# Mutations in an antibody Fv against an HTH cro/C1-type domain-containing protein

Target, HTH cro/C1-type domain-containing protein: MNIKNQTQDRQQILIDLYMQYLLNEITLGQLLAYLRKNILSMSQEQYANLVGISRRTLTDIEQDKGKLTQSVLDKVFKPLGLKAGLVPTHEHIVKKIIKPLE

Starting Fv, numbered sequentially along each chain: VH: EVQLVESGGGLVQPGGSLRLSCAASGFYVQIQPQNWVRQAPGKGLEWVGEIDGGTDTITTHYAESVKGRFTISRDDSKNSLYLQMNSLKTEDTAVYYCAREIKQKSSSGGVSRFLDPWGQGTTVTVSS VL: DIVMTQTPLSLSVTPGQPASISCKSSQSLLDSDGNTYLNWVLQKPGQSPQRLIYEVSNRFSGVPDRFSGSGSGTDFTLKISRVEAEDVGVYYCMQLLKLPTFGQGTKLEIK

In silico complex, binder last:
Amino acid sequence: MNIKNQTQDRQQILIDLYMQYLLNEITLGQLLAYLRKNILSMSQEQYANLVGISRRTLTDIEQDKGKLTQSVLDKVFKPLGLKAGLVPTHEHIVKKIIKPLE
Amino acid sequence: EVQLVESGGGLVQPGGSLRLSCAASGFYVQIQPQNWVRQAPGKGLEWVGEIDGGTDTITTHYAESVKGRFTISRDDSKNSLYLQMNSLKTEDTAVYYCAREIKQKSSSGGVSRFLDPWGQGTTVTVSS
Amino acid sequence: DIVMTQTPLSLSVTPGQPASISCKSSQSLLDSDGNTYLNWVLQKPGQSPQRLIYEVSNRFSGVPDRFSGSGSGTDFTLKISRVEAEDVGVYYCMQLLKLPTFGQGTKLEIK
């Protein structure tokens, strides 16, 4: 098994999904659920234990429900290399920030 | 770009079976629910069913008119969904569309839902 | 199932004149999250359905501002301030609060 190819594939999937999140094509909860399940191969219970939150809290986050603090978001996304932050509200600004360099 | 393309339509006799495919590109089918919607000739849109696997459990739901005869499935490796139609009736004659259900944060802070995109459709004719 | 009822089922409009389409649901489309799950869809002649308006009043990108949606609870309206030839087609309201259901459709024609 080629470890370098797996790492590059996982990074590209993260980049693609994060761009979809920035463009408001997927929600924060959908982003988290996909990456947890398909990149990290962890159940909600396993992931909740890993990041130090209740399974109910993780379920609420993934369903886009409940009250979320920056502290909770930072915990939850730390294994994925992400943290809570500001995203521009205007799509054309987001597109200028993420424009591919050719 | 986000696209859905249906295929597999055709002519089939009553009581027959047919399998429709919907190939997705530009998004992963496991993230959001997918829907089948049909339109009989000269009629309006009718929802057929959905498949949702954005959580750990895949769920399906069907319109009463097709329940027990139609089955929706998904192949994540091909980024495709399928509609298996059994025990077909003449009233199943329609153009069949697949559509992605998108869920996004609204400007008011809530969550909005809508169907986008729609495929171009595939025609099923059930006739002796 | 939530029943969606549209009126009228057919409209014939002189170009440049306004058009109005009513949609009524058998139960409130307002959810406990504060959102109202009412959308409008347009099917132009010979084409597949396309999105028009979401969450009652929000136009999708590329939809002209002559289209406006309004309403709450169970009563909703789609208005076209000045109808153009490209607006011909069948307009459907639909709900996504529960399992999706559509109105019967309203056919818009140019007189």

All structures and outcomes here are computed predictions, untested by experiment.

## Step 1: heavy-chain I31Y

Heavy-chain I31Y is computed to be unfavorable. In CDR-H1, Ile31 rests against target Ile26, Gln30 and Tyr34, whereas the tyrosine variant cannot be placed reliably. The ring may be too bulky for this partly hydrophobic patch. The starting design remains the template.

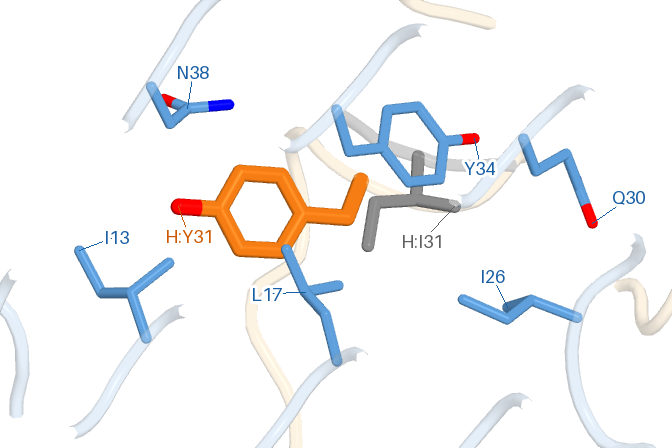
Heavy-chain I31Y, with the old side chain gray, the new one orange, and target residues including Ile26, Gln30 and Tyr34 blue. The close-ups each come from a single predicted structure, whose polar contacts are dashed; only those that persist from model to model count as bonds in the text.

## Step 2: heavy-chain K103Q

Heavy-chain K103Q comes out behind in the prediction. Lys103 in CDR-H3 forms a salt bridge with target Asp64, and with neutral glutamine no dependable binding geometry emerges. Positive charge probably matters here, and the template keeps lysine.

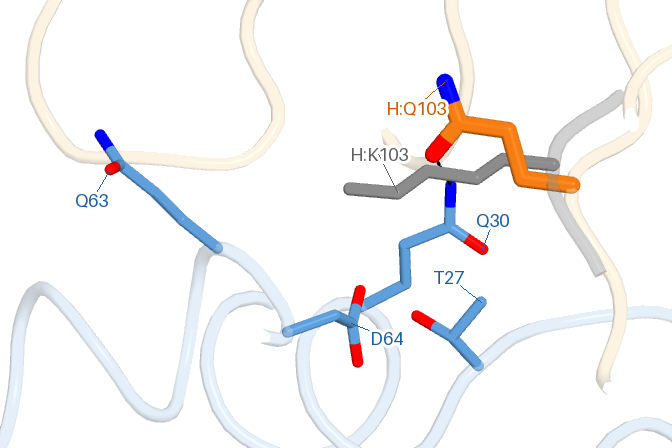
Heavy-chain K103Q with target Thr27, Gln30, Gln63 and Asp64.

## Step 3: heavy-chain Q104G

The calculation disfavors heavy-chain Q104G. Gln104 lies against target Asn24, while the glycine variant's placement is uncertain. Removing the side chain plausibly costs contact surface and loosens CDR-H3. Glutamine stays.

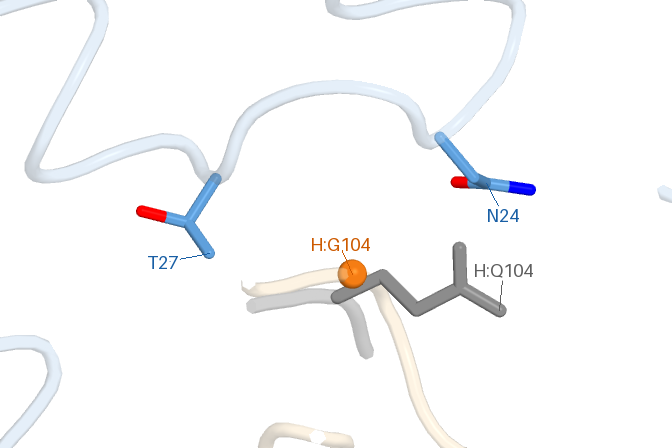
Heavy-chain Q104G with target Asn24 and Thr27.

## Step 4: heavy-chain G53D

With heavy-chain G53D, the modelled interface improves. Gly53 in CDR-H2 only grazes target Lys37, but aspartate forms a salt bridge with it, the likely source of the gain. Heavy-chain Thr55 trades its backbone hydrogen bond to that lysine for contact with target Gln44, and heavy-chain Gln32 gains a hydrogen bond to target Gln30. G53D enters the template.

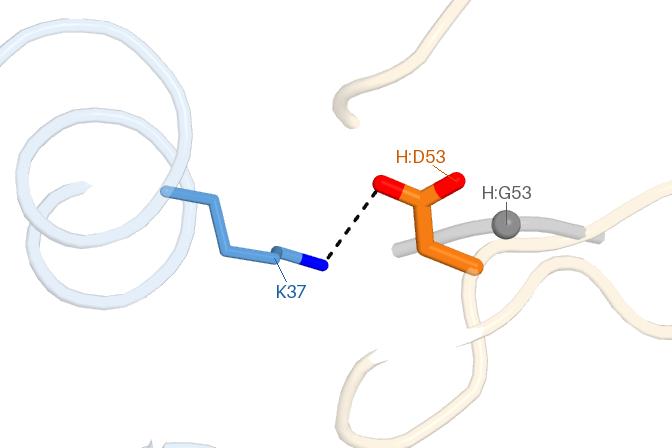
Heavy-chain G53D with target Lys37.

## Step 5: heavy-chain K105G

Heavy-chain K105G is disfavored by the calculation. Both residues hydrogen-bond to target Asn24 through their backbone, so the contacts do not explain the result. Added flexibility in CDR-H3 is one possibility. The template is unchanged.

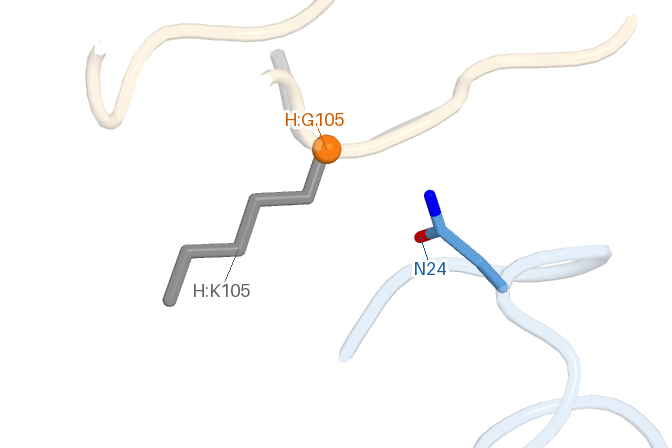
Heavy-chain K105G with target Asn24.

## Step 6: heavy-chain Y28D, Q32Y and K103R

Together, heavy-chain Y28D, Q32Y and K103R come out about level with the template. In CDR-H1, Tyr28 leans on target Leu17 and Tyr34; aspartate gives up the leucine but still touches the tyrosine and hydrogen-bonds to it. Tyr32 preserves Gln32's hydrogen bond to the target Glu25 backbone, exchanging contacts with target Gln30 for Ile26. Arg103 loses lysine's salt bridge to target Asp64 and only skims the surface around Thr27.

The Fv also shifts. Hydrogen bonds form elsewhere, including one from heavy-chain Gln30 to target Asn38, while those from heavy-chain Thr55 to target Arg36 and heavy-chain Gln104 to target Asn24 disappear. Gains may offset losses, and none of the mutations is kept.

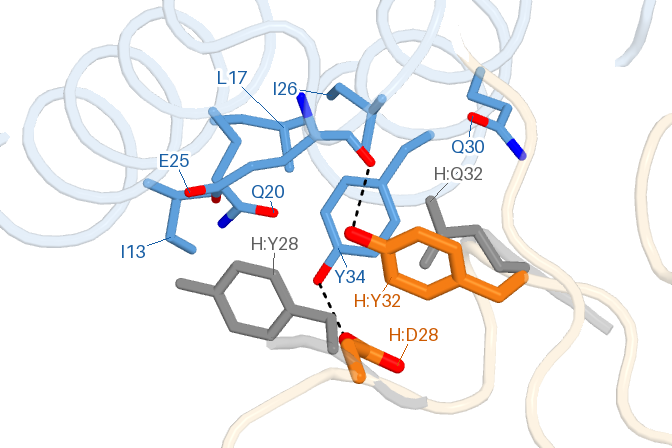
Heavy-chain Y28D and Q32Y with target residues including Leu17, Glu25, Ile26 and Tyr34.

## Step 7: heavy-chain I31V, T57G and V111I

The combination of heavy-chain I31V, T57G and V111I is computed to be neutral. Val31 retains target Ile26 and Tyr34 and meets Leu17 in place of Gln30. Position 57 in CDR-H2 has no lasting contact either way. In CDR-H3, Ile111 settles against target Asp64, which valine scarcely reaches.

Heavy-chain Tyr28 and Gln32 add packing, but heavy-chain Gln32 and Gln104 lose hydrogen bonds to target Gln30 and Asn24, respectively. These exchanges may cancel. The template stays as it is.

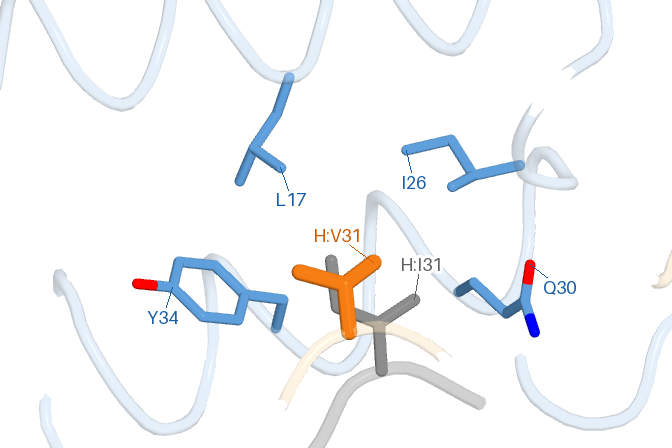
Heavy-chain I31V with target Leu17, Ile26, Gln30 and Tyr34.

## Step 8: heavy-chain K105R and V111L

Heavy-chain K105R and V111L come out ahead in the prediction. Arg105 keeps the backbone hydrogen bond to target Asn24, lies against that residue, and adds a hydrogen bond to the target Tyr21 backbone. Arginine's long side chain and guanidinium group are well suited to reaching backbone carbonyls.

Leu111 extends beyond valine to rest on target Thr27 and Asp64. Heavy-chain Gln32 loses its hydrogen bond to target Gln30. Both mutations join the template, though their separate contributions are unknown.

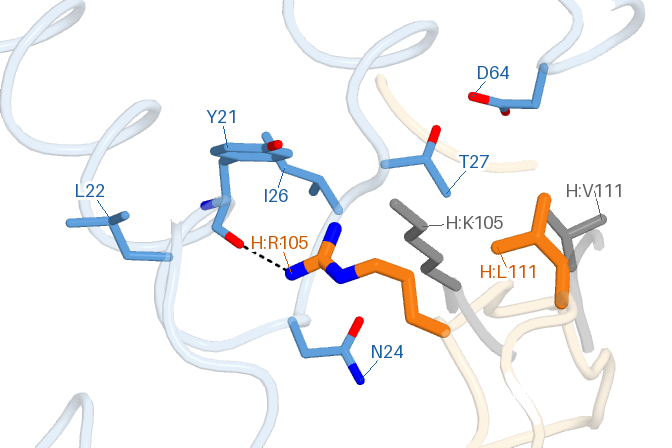
Heavy-chain K105R and V111L with target residues including Tyr21, Asn24, Thr27 and Asp64.

## Step 9: heavy-chain T55K

Heavy-chain T55K leaves the prediction essentially unchanged. Like threonine, lysine makes a backbone hydrogen bond to target Arg36 and contacts Gln44, and it also reaches Thr59. Heavy-chain Asp56 gains contact with target Gln44 and a salt bridge with Arg55. Why these additions bring no benefit is unclear, and the mutation is not adopted.

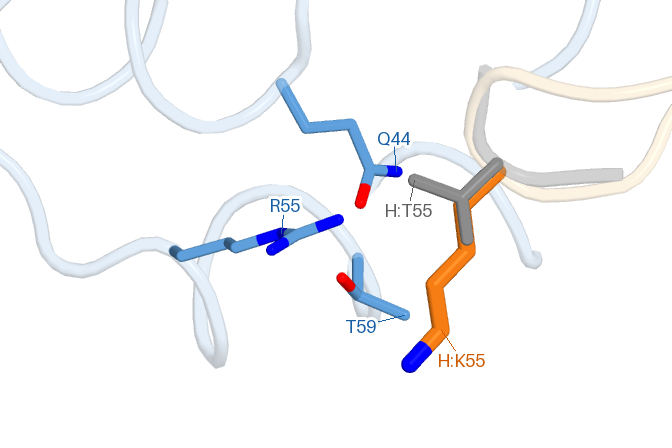
Heavy-chain T55K with target Gln44, Arg55 and Thr59.

## Step 10: heavy-chain T55G

Heavy-chain T55G is computed to be favorable. The backbone hydrogen bond moves from target Arg36 to Lys37, and heavy-chain Asp56 takes over threonine's contact with target Gln44. Glycine's small size and backbone freedom may let CDR-H2 fit more comfortably. It is carried forward.

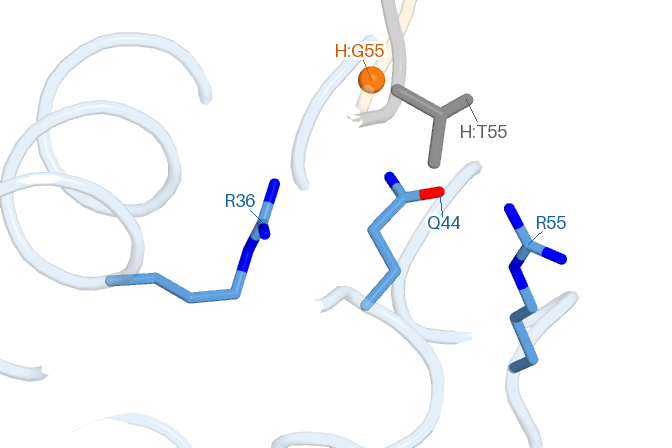
Heavy-chain T55G with target Arg36, Gln44 and Arg55.

## Step 11: heavy-chain I31V and R105I

With heavy-chain I31V and R105I, the modelled interface deteriorates. Val31 again swaps target Gln30 for Leu17. Ile105 retains the backbone hydrogen bond to target Asn24, but loses arginine's packing and its hydrogen bond to target Tyr21.

Although CDR-H1 gains contacts, heavy-chain Ile102, Gln104 and Leu111 lose interactions with target Glu25, Asn24 and Thr27, respectively. This pattern suggests a disturbed CDR-H3, but neither mutation is tested alone. Both are dropped.

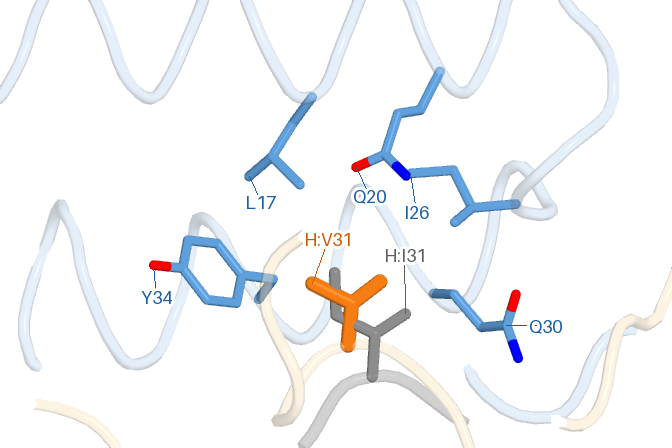
Heavy-chain I31V with target residues including Leu17, Ile26, Gln30 and Tyr34.

## Step 12: heavy-chain G54E, T57G and I102V

The calculation favors heavy-chain G54E, T57G and I102V together. Glu54 brushes target Gln63, where glycine has no persistent partner, and position 57 still lacks one. Val102 has less contact with target Glu25 than isoleucine does.

These direct contacts hardly explain the gain. Heavy-chain Gly55 does add a backbone hydrogen bond to target Arg36, so an adjustment of CDR-H2 may contribute. All three mutations enter the template.

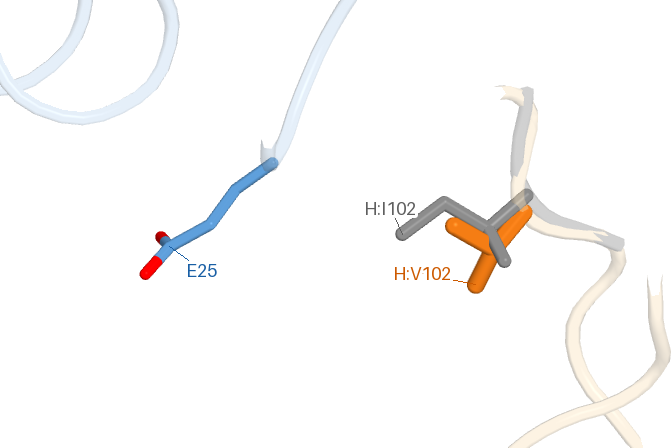
Heavy-chain I102V with target Glu25.

## Step 13: heavy-chain G55Q, Q104K and R105S

Heavy-chain G55Q, Q104K and R105S come out behind in the prediction. Gln55 touches target Gln44 and hydrogen-bonds to Arg55, keeping the backbone bond to Arg36 but losing that to Lys37. Heavy-chain Asp56 loses its salt bridge with target Arg55.

Lys104 and Ser105 make only glancing contact, giving up the hydrogen bonds to target Asn24 and Tyr21. Losses in either loop could be responsible, and the template is retained.

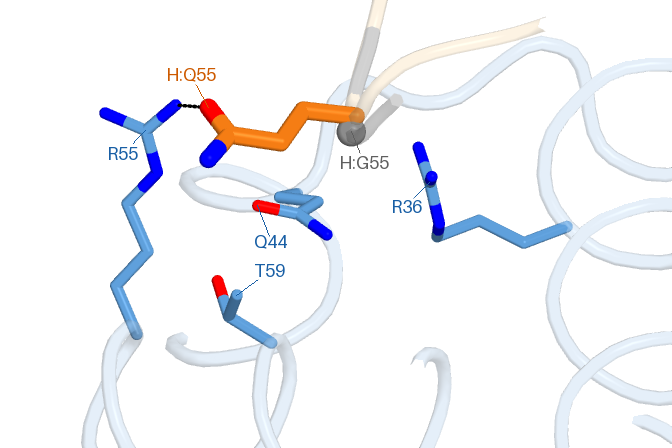
Heavy-chain G55Q with target Arg36, Gln44, Arg55 and Thr59.

## Step 14: heavy-chain Q32P and light-chain D33Y

Pairing heavy-chain Q32P with light-chain D33Y is computed to be unfavorable. Proline replaces glutamine's hydrogen bond to the target Glu25 backbone with one between its own backbone and target Gln30. In CDR-L1, light-chain Tyr33 just reaches target Lys65, whereas aspartate has no stable contact.

Heavy-chain Gly55 loses its hydrogen bonds to target Arg36 and Lys37, and heavy-chain Lys103 leaves target Thr27. Proline's rigidity might alter how the loops sit, although its effect is not isolated. Neither mutation is kept.

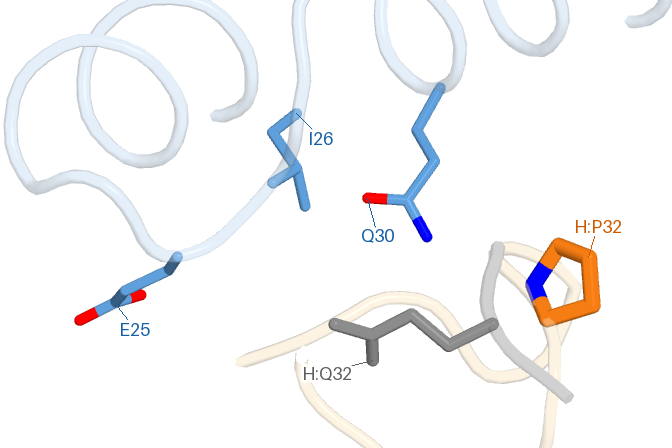
Heavy-chain Q32P with target Glu25, Ile26 and Gln30.

## Heavy-chain G53D, G54E, T55G, T57G, I102V, K105R and V111L

The template from step 12 is the best design overall. It comes out far ahead of the start in the prediction, with a confidently modelled interface.

Final Fv: VH: EVQLVESGGGLVQPGGSLRLSCAASGFYVQIQPQNWVRQAPGKGLEWVGEIDDEGDGITTHYAESVKGRFTISRDDSKNSLYLQMNSLKTEDTAVYYCAREVKQRSSSGGLSRFLDPWGQGTTVTVSS VL: DIVMTQTPLSLSVTPGQPASISCKSSQSLLDSDGNTYLNWVLQKPGQSPQRLIYEVSNRFSGVPDRFSGSGSGTDFTLKISRVEAEDVGVYYCMQLLKLPTFGQGTKLEIK

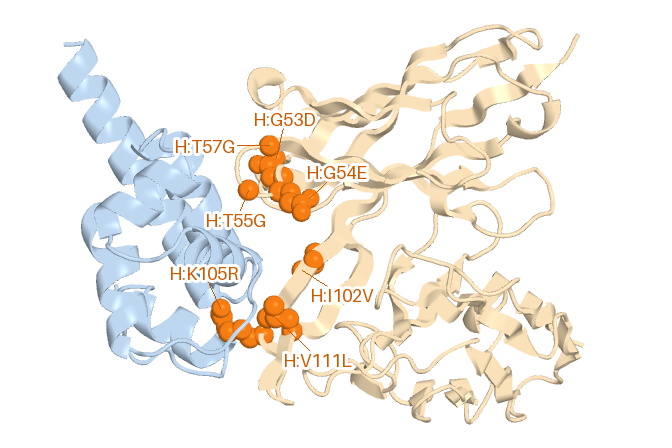
The final complex, with the target pale blue, the Fv pale orange and the mutated side chains as orange spheres.

The predictions favor an interface carried by the heavy-chain loops. In CDR-H1, aromatic Tyr28 and aliphatic Ile31 cover target Leu17, Ile26 and Tyr34. Heavy-chain Gln30 also rests on that tyrosine, and heavy-chain Gln32 hydrogen-bonds to the target Glu25 backbone.

In CDR-H2, they favor acidic side chains facing basic ones: heavy-chain Asp53 for target Lys37, and heavy-chain Asp56 for target Arg36 and Arg55. Between them, glycine is preferred at position 55, where the backbone makes the hydrogen bonds.

In CDR-H3, the favored arrangement has positive Lys103 and aliphatic Leu111 against target Thr27 and Asp64. The long, polar side chains of heavy-chain Gln104 and Arg105 reach the target backbone at Asn24 and Tyr21.

The predictions argue against a bulky tyrosine at heavy-chain position 31, neutral glutamine at 103, and glycine at 104 or 105. Proline at 32 and isoleucine or serine at 105 are also suspect, though they appear only alongside other mutations.